Antibody Fv designs against a Nitriliruptor acyl-CoA thioesterase

An arginine on a helix marked one edge of the site on the acyl-CoA thioesterase from Nitriliruptor sp., a surface otherwise made mostly of strands and loops.

Target sequence: MPTTLRVRFHELDPYGHVNHAVYLTYLEVARIDHLAARGIDLLELAGRTGAQLVVAGIEVDELAAAVAGDELTVTCTLQERRRASARFVQEIHREASVLVRARVRTAMIDPAGRAVALPEELVTAMEGPVAR

Starting Fv: VH: QVQLQQSDAELVKPGASVKISCKASGYTFTDDFLHWVKQKPEQGLEWIGYILPDTGKTKYNEKFKGKATLTADKSSSTAYMQLNSLTSEDSAVYFCKMSIFDYWGQGTTLTVSS VL: DIVMTQSQKFMSTSLGNRVSVTCKASQNVGRELAWFQQKPGQSPKTLIYSASFRLSGVPDRFTGSGSGTDFTLTINNVQSEDLAEYFCQQDYGVPVTFGGGTKLEIK

Modelled complex:
Amino acid sequence: MPTTLRVRFHELDPYGHVNHAVYLTYLEVARIDHLAARGIDLLELAGRTGAQLVVAGIEVDELAAAVAGDELTVTCTLQERRRASARFVQEIHREASVLVRARVRTAMIDPAGRAVALPEELVTAMEGPVAR
Amino acid sequence: QVQLQQSDAELVKPGASVKISCKASGYTFTDDFLHWVKQKPEQGLEWIGYILPDTGKTKYNEKFKGKATLTADKSSSTAYMQLNSLTSEDSAVYFCKMSIFDYWGQGTTLTVSS
Amino acid sequence: DIVMTQSQKFMSTSLGNRVSVTCKASQNVGRELAWFQQKPGQSPKTLIYSASFRLSGVPDRFTGSGSGTDFTLTINNVQSEDLAEYFCQQDYGVPVTFGGGTKLEIK
Repeated sequence: MPTTLRVRFHELDPYGHVNHAVYLTYLEVARIDHLAARGIDLLELAGRTGAQLVVAGIEVDELAAAVAGDELTVTCTLQERRRASARFVQEIHREASVLVRARVRTAMIDPAGRAVALPEELVTAMEGPVAR
Repeated sequence: QVQLQQSDAELVKPGASVKISCKASGYTFTDDFLHWVKQKPEQGLEWIGYILPDTGKTKYNEKFKGKATLTADKSSSTAYMQLNSLTSEDSAVYFCKMSIFDYWGQGTTLTVSS
Repeated sequence: DIVMTQSQKFMSTSLGNRVSVTCKASQNVGRELAWFQQKPGQSPKTLIYSASFRLSGVPDRFTGSGSGTDFTLTINNVQSEDLAEYFCQQDYGVPVTFGGGTKLEIK
């Protein structure tokens, strides 16, 4: 499920472009929304299981700049799921223009910092349709 | 494996309408934009528009407003393009394409002939 | 509309040569330029996006360069499987527009 958002003035660097780090926040919101649309609340899951889905790696290509007032659509597509990790491919769009492209590796980590299996409910949600 | 499977070639008469389908598999249909592109022999490629299947939002090339109508059926993971009031100028190969990854449908040949 | 012009419709070369396919935009499109390969009877295939980023699986003998209005796809060490038509595309503006294509023939 794509996420729609609007660039805020305070998210800009001194040159009037979206701060590089803010794109990571947009990508994160979209991953959270993607899982929430499938019935998964990541905070609830972490509290119940004791394990967290964390970013293990991220590659970001900034292809063009976003500016204040832009309405952006952030996509989130599951590319690959392994026993303890999942990889997402994400894009940030302004209409037909792709401004940012990213590949995000996530891993399920217990309180001791060890990789653990993705819970079955999370796997089912990641690979299933939007629950809405 | 991500796949976009398009409907079979169509032979139609001038003035008719046709509906071309694009069925998605191997990814979640509502996660991305889906574009439509026209290719005439020896004339290259023209962008028709996109649909965002999650919301049904569309954007059209002005040249195709009134000619093409883009829709999506979430339950069957299928996008549709209807072409109205067909003329010989509409004879072409039509492709669907997603934005993420390099996935194009195989193309649907439309022939408009009297 | 932003007009994308590929001034050479046809190019001929020999195996192992270097060729350059050019594309000119009618206005500044930054780096929002892609290159596609289409072999006879097939769907287009993306080679390059954002002027110079190769898609995964594309041989490194394909390189893209340029920004603004002038763009080049360079094919080093041309192989027989490179027999195809090459299109540029901008997505800076709406509508998305394509160049007219350049057919590469191998002698």

Every structure and binding outcome here came from computation, with nothing measured. Numbering is sequential along each chain; antibody residues are marked VH or VL, and unmarked residues belong to the target. Each design was compared with the parent sequence, the best one up to that point.

The first design, VL D91S in CDR-L3, was predicted to bind better than the starting Fv. Both residues hydrogen-bonded to Ser97 through the backbone, so the local contact did not explain the gain. Elsewhere, VH Asp102 formed a salt bridge with Arg101, which may have helped. The substitution was kept.

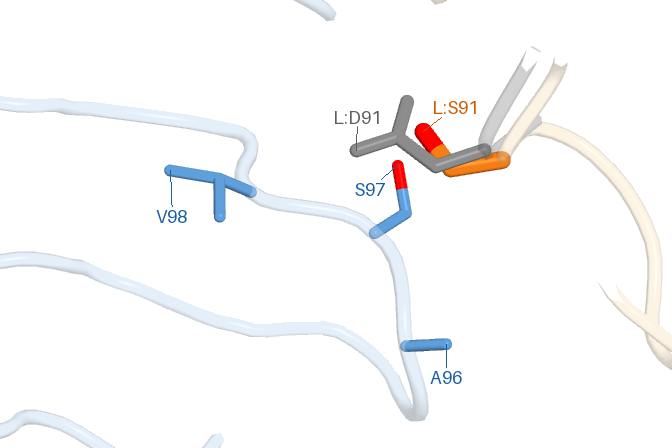
VL D91S near Ala96, Ser97 and Val98, with the old side chain in gray, the new one in orange and target residues in blue. Dashes in these pictures mark polar contacts in a single prediction; the description keeps to bonds found in a majority of the models.

For VL Y92E in CDR-L3, the computed call was worse. Neither side chain held a steady contact, but VL Glu32 lost its salt bridge with Arg94 and its packing on Ala64, and VH His35 left Ala96. A second carboxylate may have unsettled VL Glu32. The parent sequence stayed unchanged.

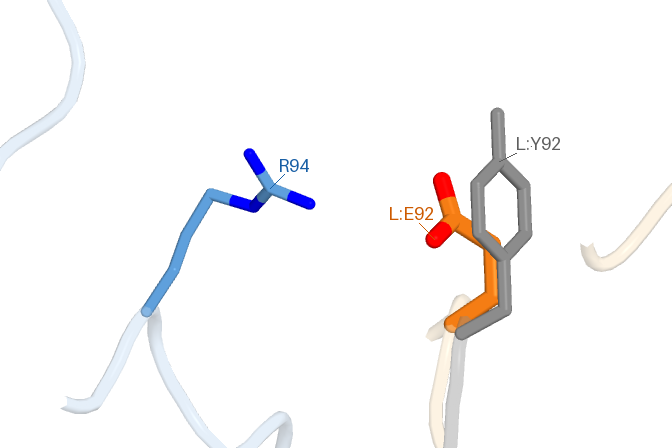
VL Y92E with the target's Arg94.

After VH I100W and F101W in CDR-H3, the predicted affinity was far lower. VH Ile100 had rested on Val89 and Glu91, and VH Phe101 on Thr77, whereas the new design could not be placed reliably. Two indole rings were probably too bulky against these strands, and the pair was dropped.

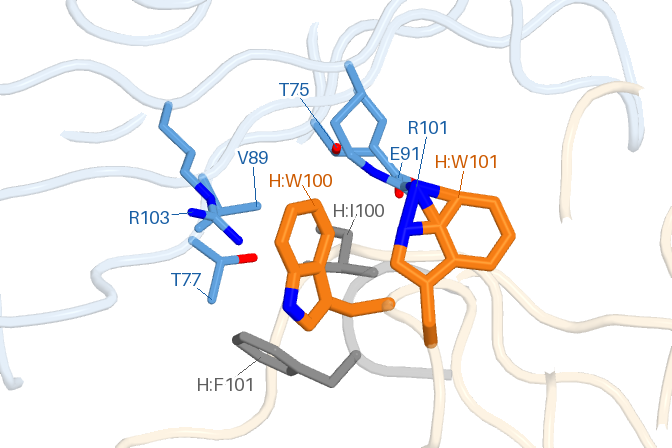
VH I100W and F101W with Thr77, Val89, Glu91 and Arg101.

In the model, VH D31R in CDR-H1 appeared to leave the Fv far worse at binding. The aspartate had made a salt bridge with Arg38 and a hydrogen bond to the Met1 backbone. With arginine, no dependable complex emerged, plausibly because two positive charges now faced each other. The aspartate stayed.

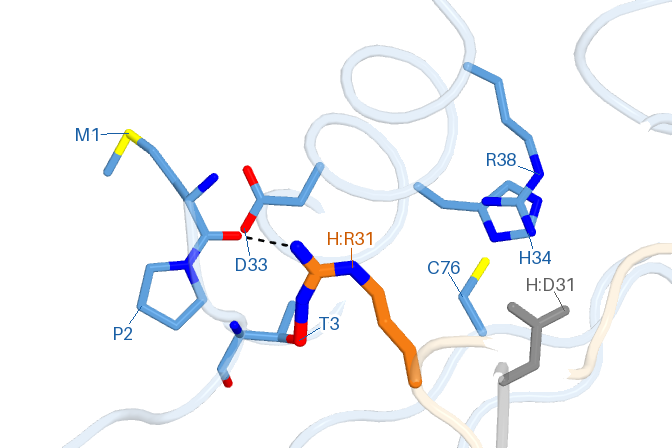
VH D31R with Met1, His34, Arg38 and Cys76.

Combining VH H35M in CDR-H1 with VH K59N in CDR-H2 gave a predicted interface far worse than that of the parent sequence. The histidine had touched Ala96 and the lysine Glu95, and without them the binding position became uncertain. Losing both supports on one target loop may have been responsible. Neither substitution was kept.

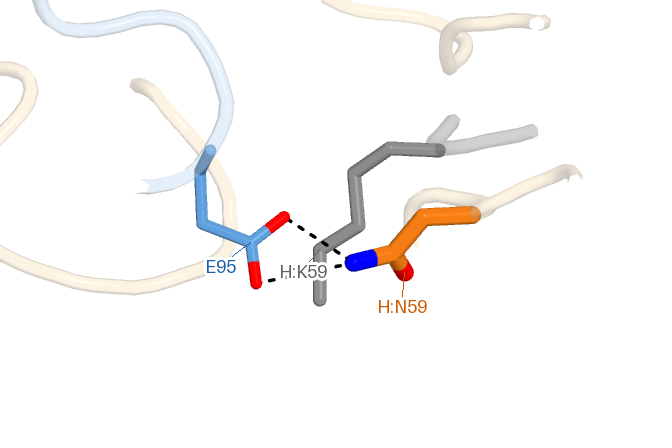
VH K59N with the target's Glu95.

For VH I100A with VL E32M in CDR-L1, the computed call was better. VH Ala100 traded the isoleucine's packing on Val89 and Glu91 for a backbone hydrogen bond to Arg101, and VH Phe101 reached Val89. VL Met32 gave up the glutamate's polar links to Arg94 and Ser97 and lay against Ala64, Ser97 and Val98, a partly nonpolar patch that may suit a flexible hydrophobic chain. The contacts of VH His35 with Ala96 and VH Asp102 with Arg101 were lost. Both substitutions were carried forward, their separate contributions unknown.

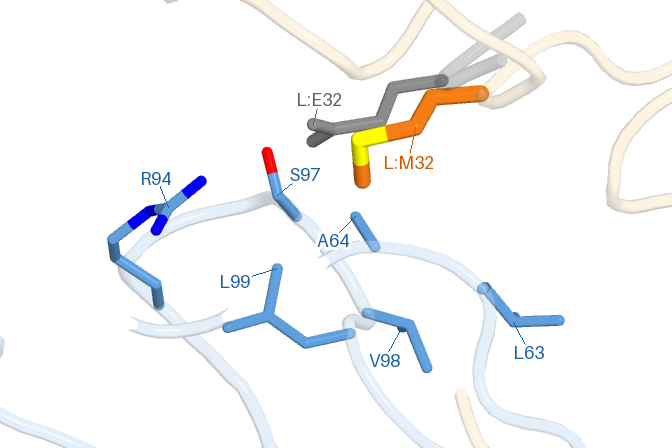
VL E32M with Ala64, Arg94, Ser97 and Val98.

After VL S50D in CDR-L2 and VL S91L, the expected affinity was lower. VL position 50 still packed against Leu63, and VL position 91 kept its backbone bond to Ser97, so the contacts offered no explanation. Placing a charge against leucine could have carried a desolvation cost. Both serines were retained.

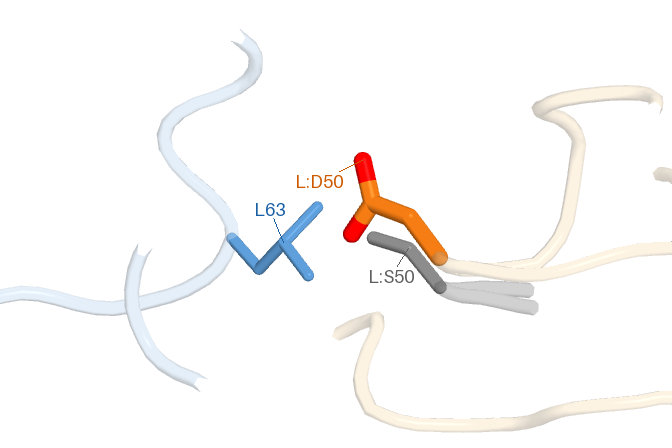
VL S50D with the target's Leu63.

Together, VH T55L and VL F53Y, Y92E and V94T appeared to make the modelled Fv a better binder. In CDR-H2, VH Leu55 covered Met1 and Pro2, where threonine had made no lasting contact. In CDR-L2, VL Tyr53 added Leu63 to the ring's existing contact with Asp61. VL Glu92 replaced a glancing contact with Ser97 by a salt bridge with Arg94, while VL Thr94 lost the valine's faint touch on Glu95.

Elsewhere, VH Tyr27 reached Leu78 and Glu127, VH Asp31 lost its bridge to Arg38, and VH Tyr50 stopped packing on Glu95 and Ala96. VL Y92E had been unfavorable alone; the intervening removal of VL Glu32 may have freed Arg94 for it, or the other substitutions may have outweighed it. All four entered the parent sequence.

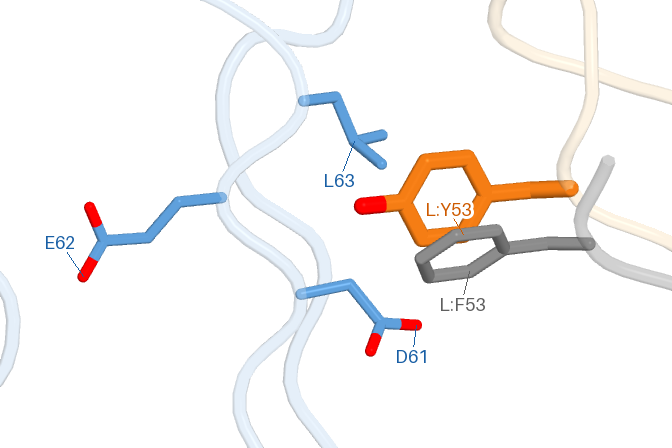
VL F53Y with Asp61, Glu62 and Leu63.

For VH S99N in CDR-H3, the prediction was worse binding. The serine's hydrogen bond to Glu91 gave way to a backbone bond to Arg101, and VL Glu92 lost its bridge to Arg94. A short hydroxyl side chain probably met Glu91 more easily than a longer amide did. Serine stayed.

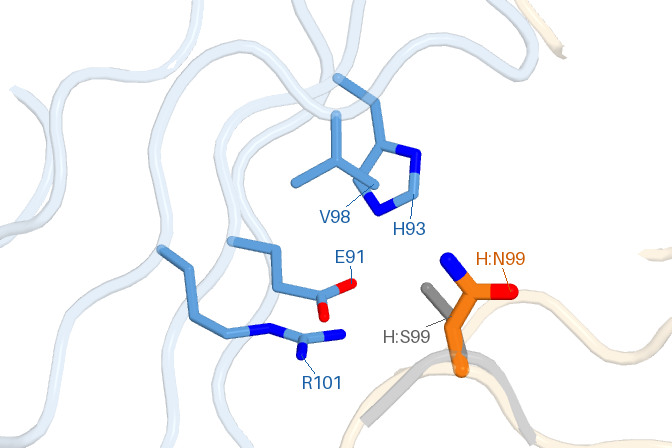
VH S99N with Glu91, His93, Val98 and Arg101.

After VH L52I and D54G in CDR-H2, the predicted affinity was higher. Isoleucine, like leucine, only grazed Pro2 and Thr73. VH Asp54 had bonded to the Met1 backbone, packed against Met1, Pro2 and Val130, and paired with Arg38, whereas glycine merely brushed Met1 and Pro2. However, VH Asp31 regained Arg38, VH Tyr50 returned to Glu95, and VH Tyr27 moved to Thr77. Ending a competition between two aspartates for one arginine may have helped, although neither substitution was tested alone. Both were kept.

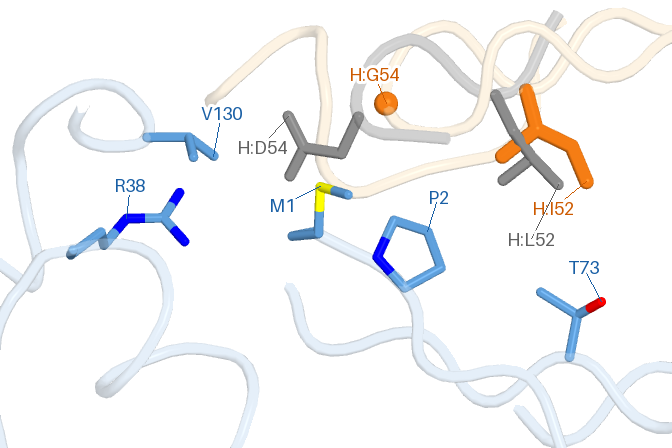
VH D54G and L52I with Met1, Pro2, Arg38, Thr73 and Val130.

In the model, VH D31Y appeared to weaken binding greatly. Tyrosine lay against Met1, His34, Arg38 and Val130 and hydrogen-bonded to Arg38, but the salt bridge and the bond to the Met1 backbone were gone. VH Ala100 also left Val89, and VL Met32 left Ala64. Broader packing apparently could not replace the charge pair, and the design was set aside.

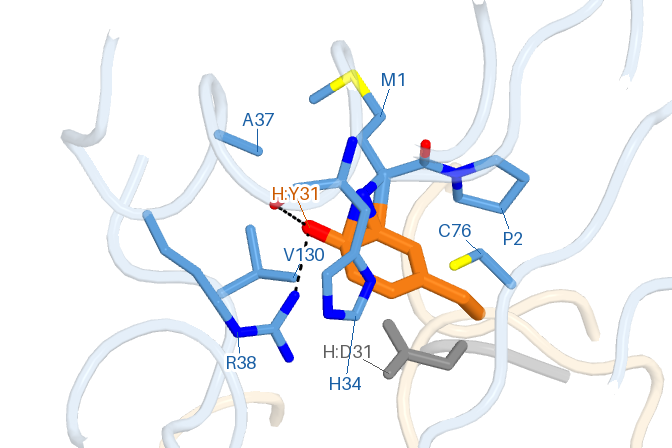
VH D31Y with Met1, His34, Arg38 and Val130.

The interface computed for VH I52R was far worse than that of the parent sequence. Isoleucine had only skimmed Pro2 and Thr73, yet with arginine the Fv found no convincing placement. A long, charged side chain may have been hard to accommodate there. It was not adopted.

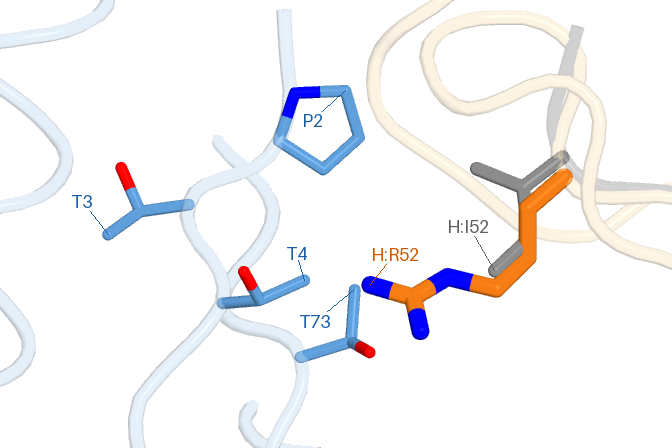
VH I52R laid onto the earlier design's pose, with Pro2, Thr3, Thr4 and Thr73.

For VH I52M, the computed call was worse. Methionine packed more fully on Thr73 than isoleucine had, but VL Met32 lost Val98. The longer side chain may have shifted the Fv at the expense of that contact. Isoleucine remained.

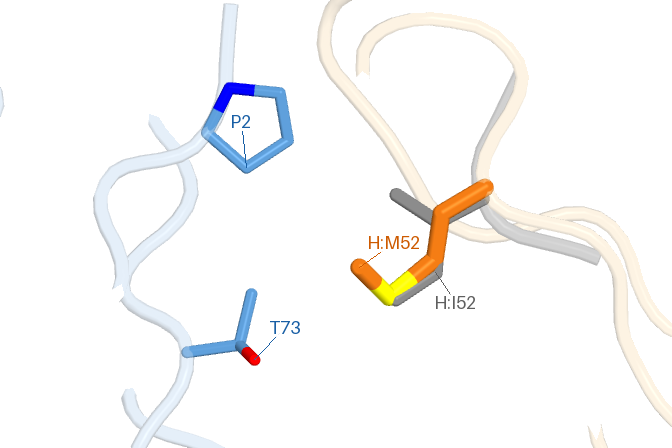
VH I52M with Pro2 and Thr73.

After VH D31N, F33Y and Y50N with VL E92S, the predicted affinity was much lower. VH Asn31 kept the Met1 bond and added hydrogen bonds to His34 and Cys76, but had no salt bridge with Arg38. VH Asn50 lost the tyrosine's packing on Glu95 and Ala96. VH Tyr33 still covered Thr73, Thr75 and His93, and VL Ser92 preserved the backbone bond to Ser97. VL Tyr49 and VL Tyr53 both left Leu63. The missing charge and ring were plausible causes, though not separable, and all four substitutions were dropped.

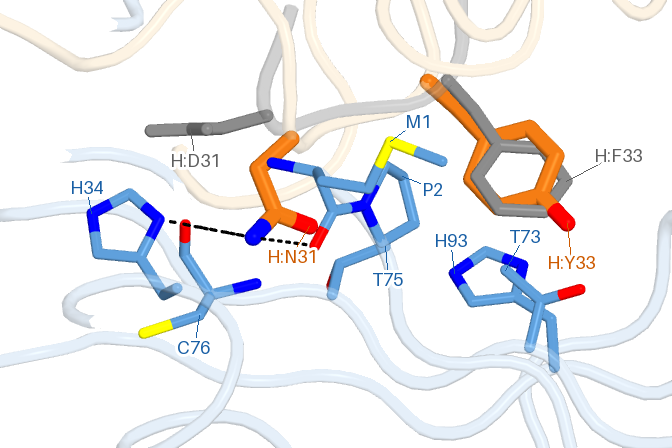
VH D31N and F33Y with Met1, His34, Thr73, Thr75, Cys76 and His93.

In the model, VH L55I with VL M32E appeared to leave the Fv worse at binding. The leucine's packing on Pro2 dwindled to light touches on Met1, Pro2 and Thr4. VL Glu32 hydrogen-bonded to Ser97 but lacked the methionine's packing across Leu63, Ala64, Ser97 and Val98. At Glu95, VH Lys57 replaced VH Lys59 as the salt-bridge partner. Reduced nonpolar contact at either substituted position could explain the result, and neither change was kept.

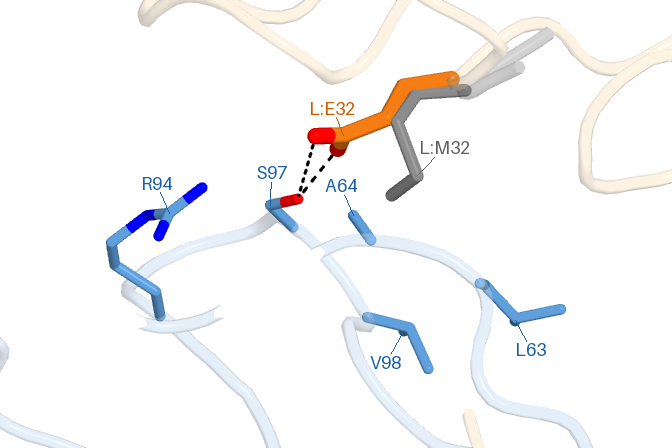
VL M32E with Leu63, Ala64, Arg94, Ser97 and Val98.

The predicted interface for VH G56D in CDR-H2 was about equal to that of the parent sequence. Neither residue engaged the target steadily, which probably explained the tolerance. Glycine was retained.

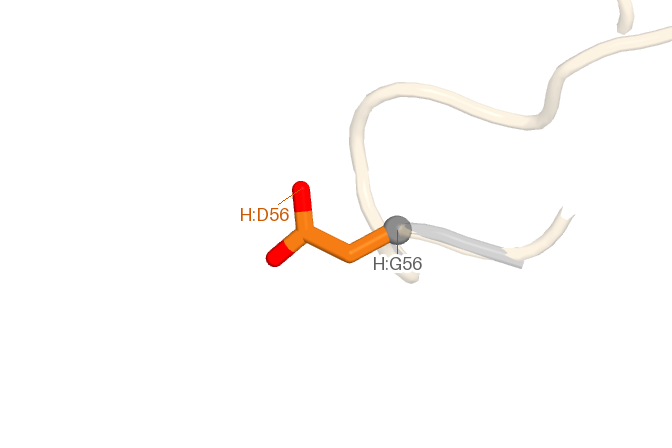
VH G56D, with no target residue close enough to be drawn.

The best design overall carried VH L52I, D54G, T55L and I100A with VL E32M, F53Y, D91S, Y92E and V94T. It was predicted to bind far better than the starting Fv, with a confidently modelled interface.

Final Fv: VH: QVQLQQSDAELVKPGASVKISCKASGYTFTDDFLHWVKQKPEQGLEWIGYIIPGLGKTKYNEKFKGKATLTADKSSSTAYMQLNSLTSEDSAVYFCKMSAFDYWGQGTTLTVSS VL: DIVMTQSQKFMSTSLGNRVSVTCKASQNVGRMLAWFQQKPGQSPKTLIYSASYRLSGVPDRFTGSGSGTDFTLTINNVQSEDLAEYFCQQSEGTPVTFGGGTKLEIK

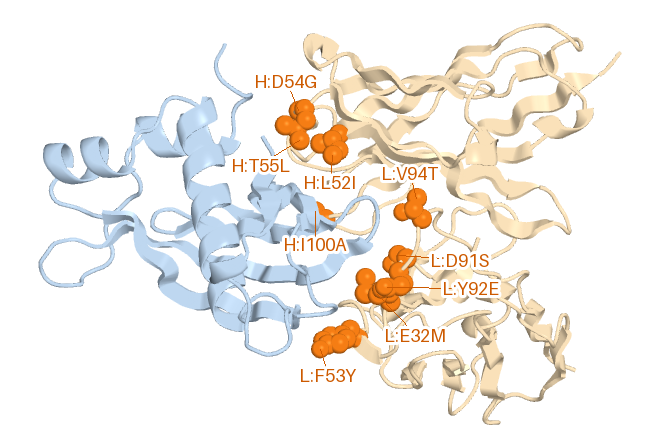
The whole final complex, with the target in pale blue, the Fv in pale orange and side chains that differ from the start as orange spheres.

Against this target, the predictions favored an aspartate at VH position 31 to pair with Arg38 and the Met1 backbone, and a serine at VH position 99 for Glu91. In the best model, VH Phe33, VH Ala100 and VH Phe101 covered the strands, with VH Asp102 bridging to Arg101. VH Tyr50, VH Lys59 and VL Thr94 held Glu95, and the CDR-L3 backbone bonded to Ser97. Nonpolar packing also seemed favored, from VH Leu55 on Pro2 and from VL Met32 and VL Tyr53 around Leu63, though these were only tested in combinations.

The predictions disfavored replacing VH Asp31, even with residues that made more contacts, as well as methionine or arginine at VH position 52 and paired tryptophans in CDR-H3. Designs that removed packing on Glu95 and Ala96 by replacing VH His35 and VH Lys59, or put acidic side chains at VL positions 32 or 50, also fared worse in the models.